A nanobody against a DUF4258 domain-containing protein

The surface this nanobody covers, on a DUF4258 domain-containing protein from Bacillaceae, takes in the end of a helix, several beta strands, a loop and the start of the chain. It mixes hydrophobic side chains with charged ones and exposed backbone. All structures and binding outcomes here come from computation, and none has been measured.

Target sequence: MMVLYSLHAKQRMNLRVISETEIKNALEHGRVIKTQEDGCIVVHHNRVRVVFAINQQQVTIVTVMPDKAFEKQVKRLAKKEKLTMKQATKKLKDIA

Starting nanobody: QVQLQESGGGLVQAGGSLRVSCAASGRISSFKTVAWFRQAPGKEREFLAAMYWEGPTAYGDSVRGRFTISRDYAKNSVDLQLDGLRPEDTAVYYCAAKYSRNVYVPADAFDYWGQGTQVTVSS

Computed backbone of the complex, before any changes:
Amino acid sequence: MMVLYSLHAKQRMNLRVISETEIKNALEHGRVIKTQEDGCIVVHHNRVRVVFAINQQQVTIVTVMPDKAFEKQVKRLAKKEKLTMKQATKKLKDIA
Amino acid sequence: QVQLQESGGGLVQAGGSLRVSCAASGRISSFKTVAWFRQAPGKEREFLAAMYWEGPTAYGDSVRGRFTISRDYAKNSVDLQLDGLRPEDTAVYYCAAKYSRNVYVPADAFDYWGQGTQVTVSS
Repeated sequence: MMVLYSLHAKQRMNLRVISETEIKNALEHGRVIKTQEDGCIVVHHNRVRVVFAINQQQVTIVTVMPDKAFEKQVKRLAKKEKLTMKQATKKLKDIA
Repeated sequence: QVQLQESGGGLVQAGGSLRVSCAASGRISSFKTVAWFRQAPGKEREFLAAMYWEGPTAYGDSVRGRFTISRDYAKNSVDLQLDGLRPEDTAVYYCAAKYSRNVYVPADAFDYWGQGTQVTVSS
């Protein structure tokens, strides 16, 4: 299975501290939430949602995003401890 | 031990329709994903549509809008309605299924396969 990442997906992964391992886990174990009108599929696993397209033998990751509940916790921690969003994300990932 | 069997293939004129069915010897609803593929001579097996356990469906680009995957609980089957058929849709149509939760739909993700049913579209 070939998994390709769009430039947008790579930027989002870096910005939100989402690893390729987390994305692969979502593809392997996640729950399909919906199919978008353009044919993209949305999957949820743990703290991430992955939007991907299928083109025969390829899966292209179109975008990624954190789960809403996790994002709220990150924002609260960042404000409370005066951390960047990345610093707070890394701290919360270690608690889980 | 579950086995898959396709039916409903045949000869149809361009612009016509066919319905192909995938039946299982056990409960087809036990699979996490059931999908339809096709293969024309000299070509790679092509993904057409999938039905996920959770309810969502997915379609290949070449058939989106023309083909519809659905369940038939009374027949214990997953069907593919083929509308607007063209000569290039001529192929052997295969049913595939898996118990794995992974969301992949390329052919190598599926563990169970039917023997195929021929669909031939004449001009």

Residues are numbered sequentially along each chain, not by an antibody scheme. At the start, the binder's CDR2 lies along the target strand from R31 to T35 and reaches I41. Its CDR3 meets L27 and E28 at the helix end, along with M1, V32, F52, I54, Q57 and V59. From the binder's framework, F47 makes a backbone hydrogen bond to target Q56. Each mutant is built from the best design so far and compared with it.

Incorporating V103->L, V105->Y and P106->I in CDR3 is predicted to reduce affinity sharply. Originally, V103 sits against target L27, V32 and F52, V105 against I54, and P106 against M1 and Q57. The mutant cannot be placed reliably on the target. Larger side chains may crowd this stretch, but no single replacement can be blamed.

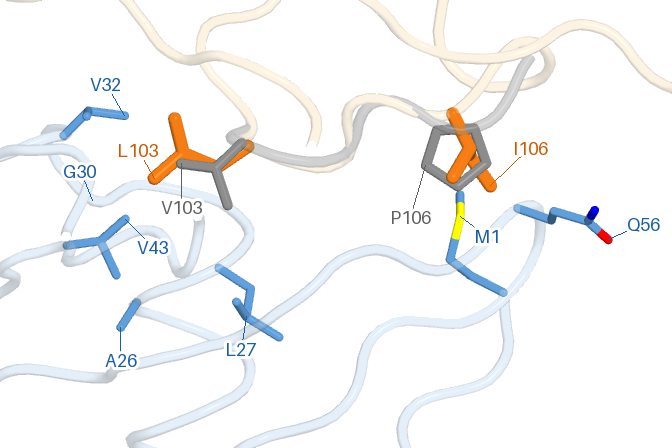
V103->L and P106->I near target M1, L27, V32 and Q56, with old side chains gray, new ones orange and target residues blue. Dashes in these pictures mark polar contacts in a single prediction; some don't hold up in repeat predictions, and the text doesn't count them.

If A58->N in CDR2 and Y104->F in CDR3 are introduced, the predicted verdict for binding is a large improvement. N58 touches target I41, as alanine does. F104 gives up tyrosine's hydrogen bond to E28 but stays among M1, L27, E28 and V59. Binder F47, R101 and V105 also gain contact with target Q56, H29 and N55, respectively. A ring without a hydroxyl may suit this largely hydrophobic site, though either replacement could be responsible. Both are carried forward.

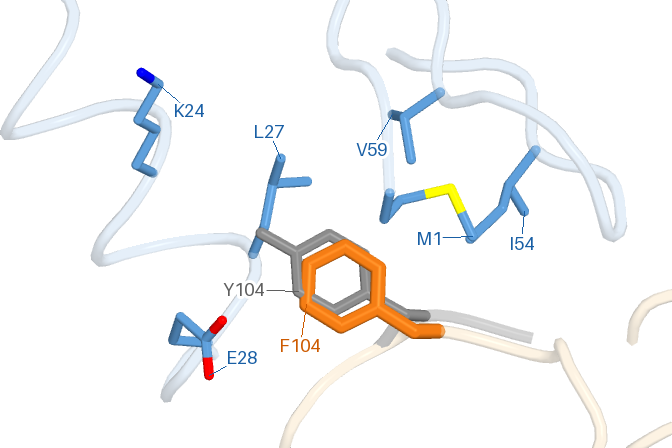
Y104->F among target M1, L27, E28 and V59.

Against the target, T57->P with F104->M makes for a much worse binder in the model. No dependable complex emerges. T57 normally makes a backbone hydrogen bond to target T35, which proline, lacking an amide hydrogen, could disturb. Methionine puts a flexible chain where a flat ring meets M1, L27 and V59. Either could be costly.

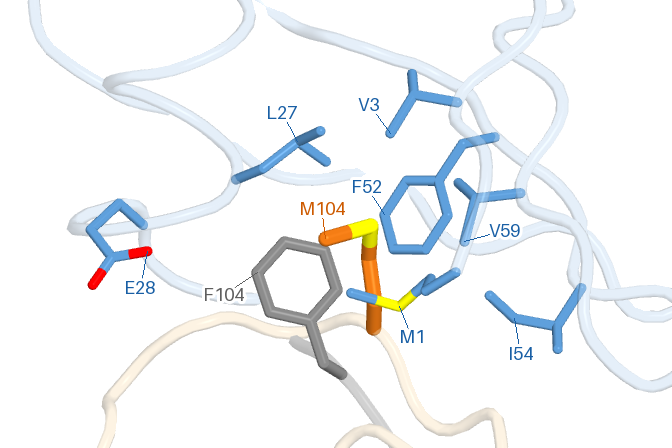
F104->M beside target M1, L27, E28 and V59.

What Y52->T, P56->H and R101->A are expected to do to binding is reduce it greatly. In the best design so far, Y52 rests on target V32 and I41, P56 on V32 and K34, and R101 on H29 and G30. The mutant's position is uncertain, perhaps because shortening two side chains and removing a rigid proline loosens the fit along the strand.

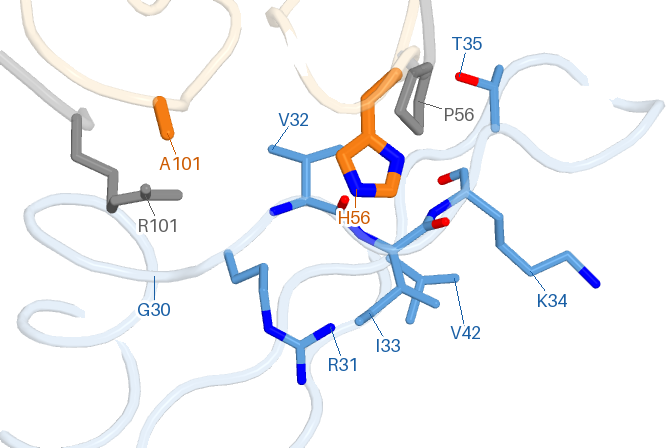
R101->A and P56->H, laid onto the earlier design's pose, beside target G30 to T35.

After R101->T and V103->Y, the binder is predicted to hold the target far more loosely. Again the model finds no convincing arrangement. Threonine lacks arginine's reach toward target H29 and G30. V103 pairs its backbone with L27 and fits against L27 and F52, where tyrosine may be too bulky.

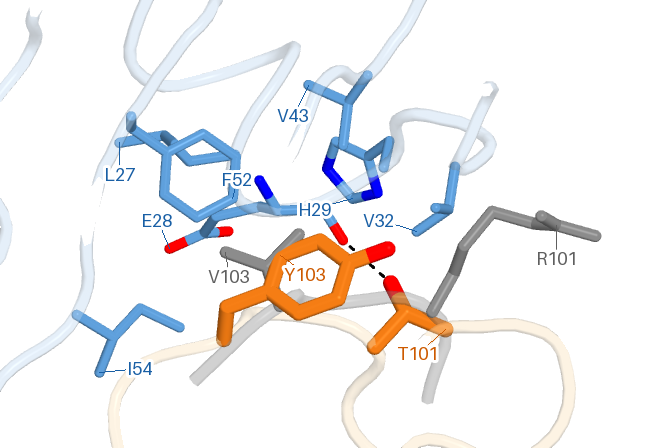
V103->Y and R101->T near target L27, H29 and F52.

Incorporating V105->L and P106->L is expected to cut affinity substantially. L105 keeps target I54 but loses N55, and L106 keeps Q56 but loses M1. The backbone hydrogen bond from binder F47 to Q56 also disappears. The leucines seem to fit poorly beside this target loop, despite offering more hydrophobic surface.

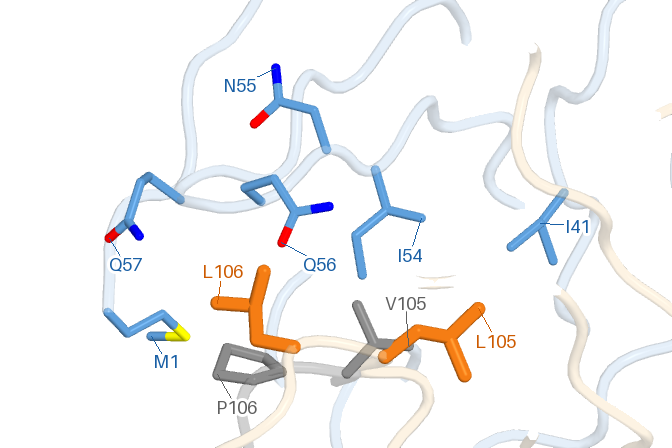
P106->L and V105->L near target M1, I54, N55 and Q56.

If Y52->W, T57->K and N102->D are introduced, the computed verdict is severe impairment. The mutant has no trustworthy placement, so we reason from the old contacts. Tryptophan needs more room than Y52 over target V32 and I41, lysine alters the residue bonded to T35, and aspartate brings a negative charge to where N102 lies against E28. These effects cannot be separated.

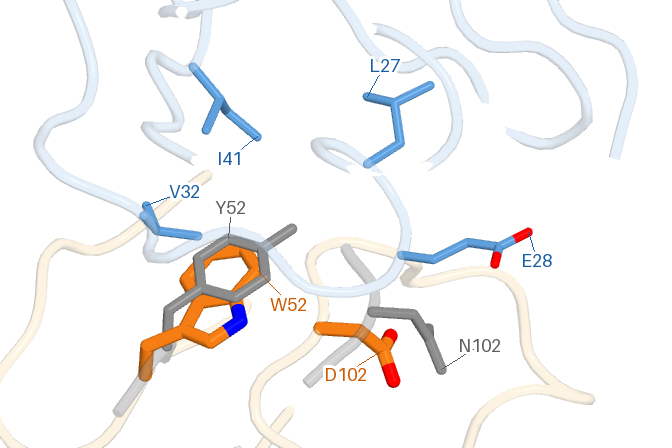
Y52->W and N102->D near target E28, V32 and I41.

Against the target, P106->D makes for a better predicted binder. This replacement comes alone, so it earns the credit. Aspartate touches target M1 and Q56 just as proline does, and the contacts do not explain the gain. A short, charged side chain may suit the polar surroundings of Q56 and the target's amino terminus. D106 is carried forward.

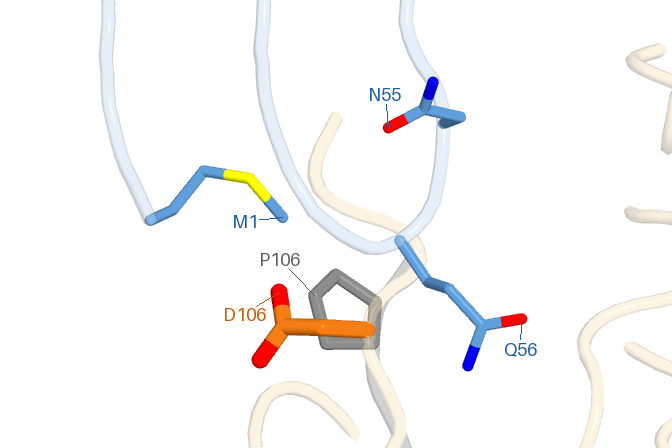
P106->D beside target M1, N55 and Q56.

What E54->K and R101->K do to modelled binding is essentially nothing. E54 touches target R31 and V32, whereas K54 finds no lasting partner, and K101 keeps H29 but loses G30. Meanwhile binder W53 reaches R31 and P56 reaches I33. These gains may offset the losses, or the lost contacts may matter little. Neither lysine is kept.

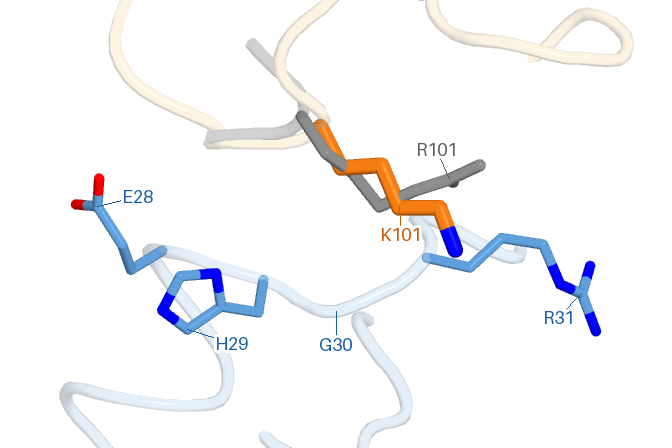
R101->K near target E28, H29, G30 and R31.

After W53->E, N58->L and A107->P, the binder is expected to hold the target more tightly. Position 53 has no persistent contact before or after, and P107 only grazes target Q56, which alanine does not steadily reach. L58 keeps I41 and adds I54. Elsewhere, binder P56 gains I33 and E54 loses V32. A leucine bridging two isoleucines is an appealing explanation, though it is not tested alone. All three replacements are carried forward.

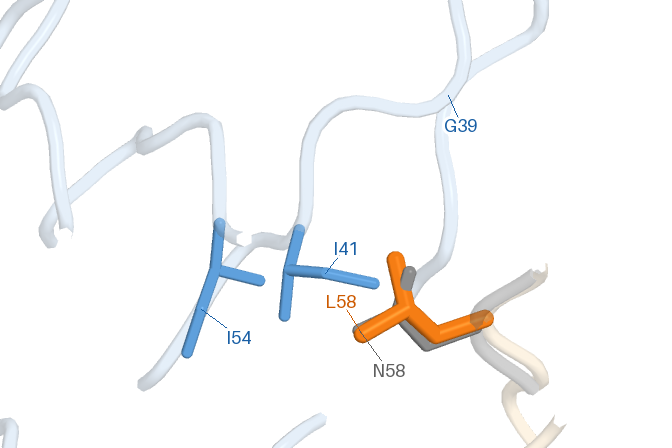
N58->L beside target G39, I41 and I54.

Incorporating F104->S and D106->L is predicted to lower affinity steeply. Serine retains only target M1, losing L27, E28 and V59, and a new hydrogen bond from binder N102 to E28 does not compensate. L106 still touches M1 and Q56. Removing the ring probably leaves a hydrophobic site unfilled, although giving up the aspartate may contribute.

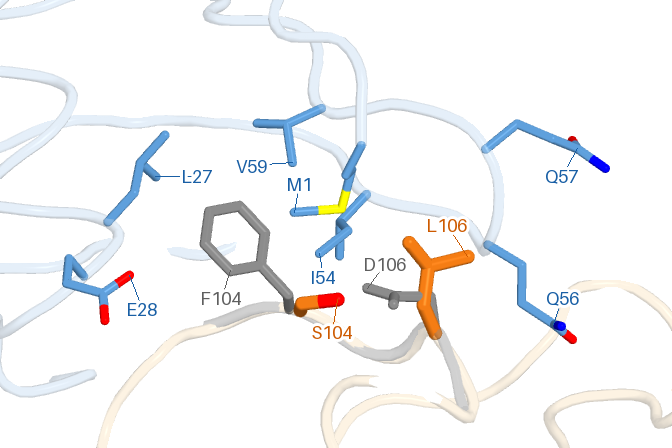
F104->S and D106->L near target M1, L27, E28, Q56 and V59.

If Y52->G, P56->T and L58->F are introduced, the modelled verdict is a large impairment. Glycine leaves target V32, T56 keeps V32 but loses I33 and K34, and F58 still meets I41 and I54. The binder shifts: its R45 and F47 lose their backbone hydrogen bonds to Q56, F47 moves over to Q57, and E54 forms a salt bridge with R31. Reshaping CDR2 thus appears to disturb even the framework contacts.

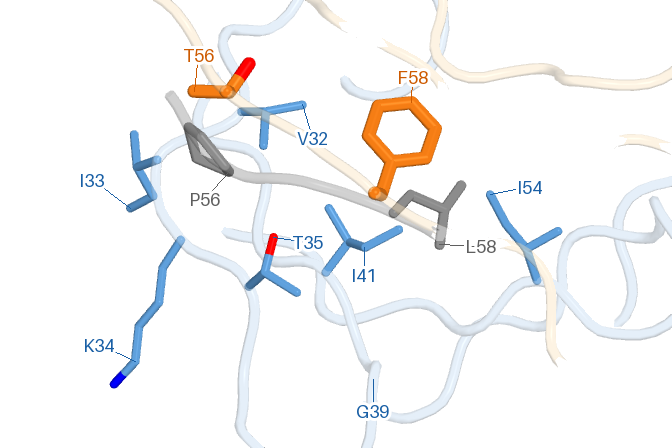
L58->F and P56->T near target V32, I33, K34, I41 and I54.

Against the target, P107->I makes for an essentially unchanged binder in the prediction. Isoleucine, like proline, only brushes target Q56, and binder R101 picks up a contact with R31. Position 107 seems to lie at the rim, where this exchange matters little. Proline stays.

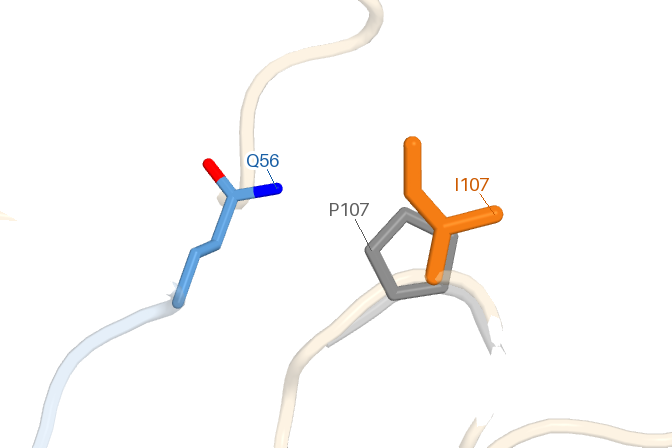
P107->I beside target Q56.

What Y52->F and N102->Q are predicted to do to binding is weaken it greatly. F52 in the binder keeps target V32 and adds I41, while Q102 preserves both the backbone pairing and the contact with E28. Binder E54 gains a salt bridge to R31, but F104 loses touch with E28. These modest differences do not explain so large a drop, and they show that conservative replacements can be costly.

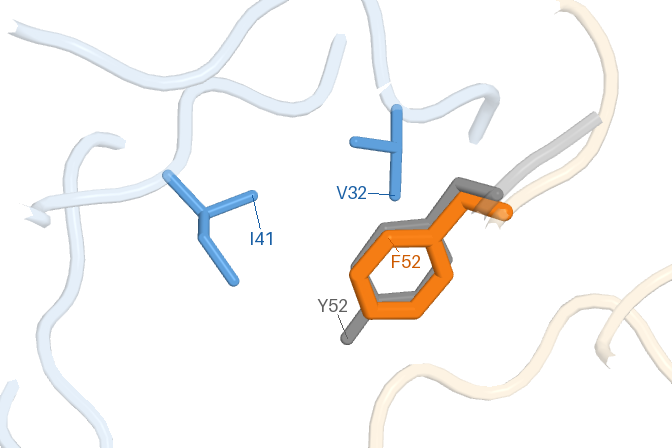
Y52->F beside target V32 and I41.

After L58->V, N102->G and V105->L, the binder is computed to hold the target more loosely. V58 still reaches target I41 and I54, but G102 pairs its backbone with G30 instead of E28. L105 loses N55, and binder D106 loses Q56. Binder E53 now touches target R31 and E54 forms a salt bridge with it, while binder R101 brings a like charge close. Flexible glycine may let CDR3 slip, though its share of the loss is unknown.

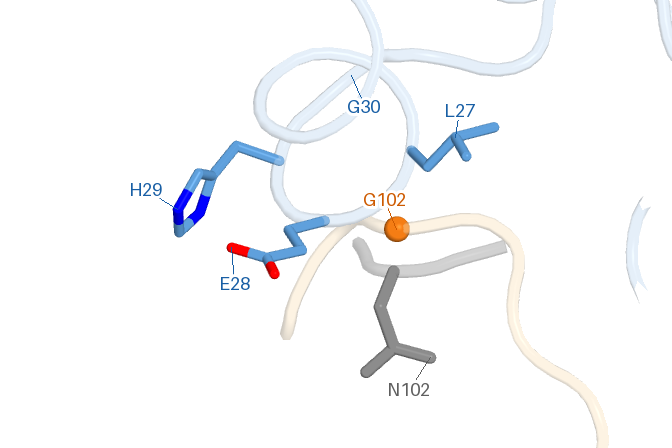
N102->G beside target L27, E28, H29 and G30.

Incorporating E54->Y is not expected to alter affinity appreciably. Tyrosine lies against target R31, as glutamate does. This suggests that a negative charge is not needed here, despite the neighboring arginine. Glutamate is retained.

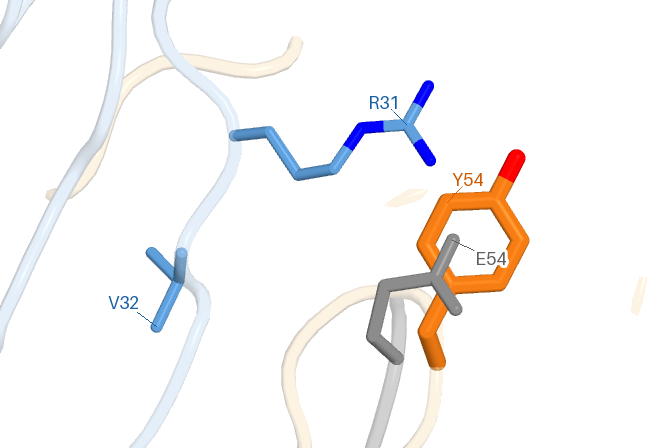
E54->Y beside target R31 and V32.

If E54->Q, V105->E and P107->N are introduced, the predicted verdict is heavy impairment. The model cannot settle on a bound arrangement. Position 54, by target R31, and position 107, by Q56, have each tolerated other replacements. Suspicion therefore falls on V105->E, which would press a charge against hydrophobic I54, although it is not isolated.

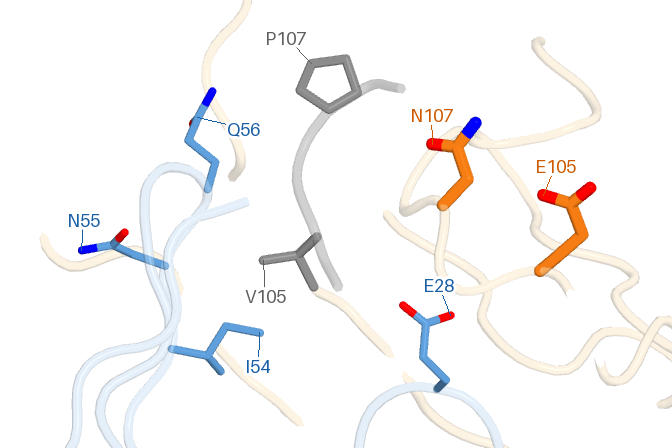
V105->E and P107->N, laid onto the earlier design's pose, near target I54, N55 and Q56.

The best design overall carries W53->E, A58->L, Y104->F, P106->D and A107->P. It is predicted to bind far better than the starting nanobody, and its interface is modelled with confidence.

Final nanobody: QVQLQESGGGLVQAGGSLRVSCAASGRISSFKTVAWFRQAPGKEREFLAAMYEEGPTLYGDSVRGRFTISRDYAKNSVDLQLDGLRPEDTAVYYCAAKYSRNVFVDPDAFDYWGQGTQVTVSS

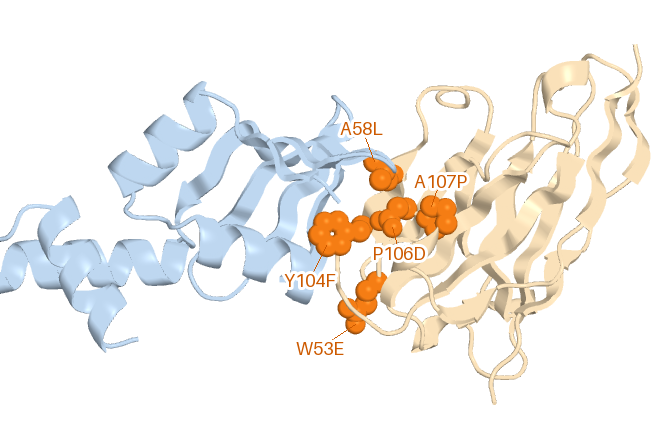
The whole final complex, with the target pale blue, the binder pale orange and side chains that differ from the start as orange spheres.

The predictions favor a binder whose CDR3 pairs its backbone with target L27 and E28, through V103 and N102, and covers the nearby hydrophobic surface. That means a compact valine at 103 against L27 and F52, phenylalanine at 104 among M1, L27 and V59, and valine at 105 against I54. At 106, beside M1 and Q56, they favor aspartate, the only replacement shown to help on its own. In CDR2 they favor Y52 and P56 over the target's V32 strand, T57 bonded to T35, and leucine at 58 across I41 and I54, with framework R45 and F47 bonded to Q56. Binder positions 54 and 107 look more permissive, and R101 may accept lysine.

The predictions argue against enlarging 103 or 105, putting a charge at 105, removing the ring at 104, using bulky aliphatic residues at 106, and changing Y52, P56, T57 or N102. These warnings come from combined replacements, so each is provisional. A salt bridge to target R31 appears only in mutants predicted to bind worse, and looks like a poor trade for a close hydrophobic fit and intact backbone hydrogen bonds.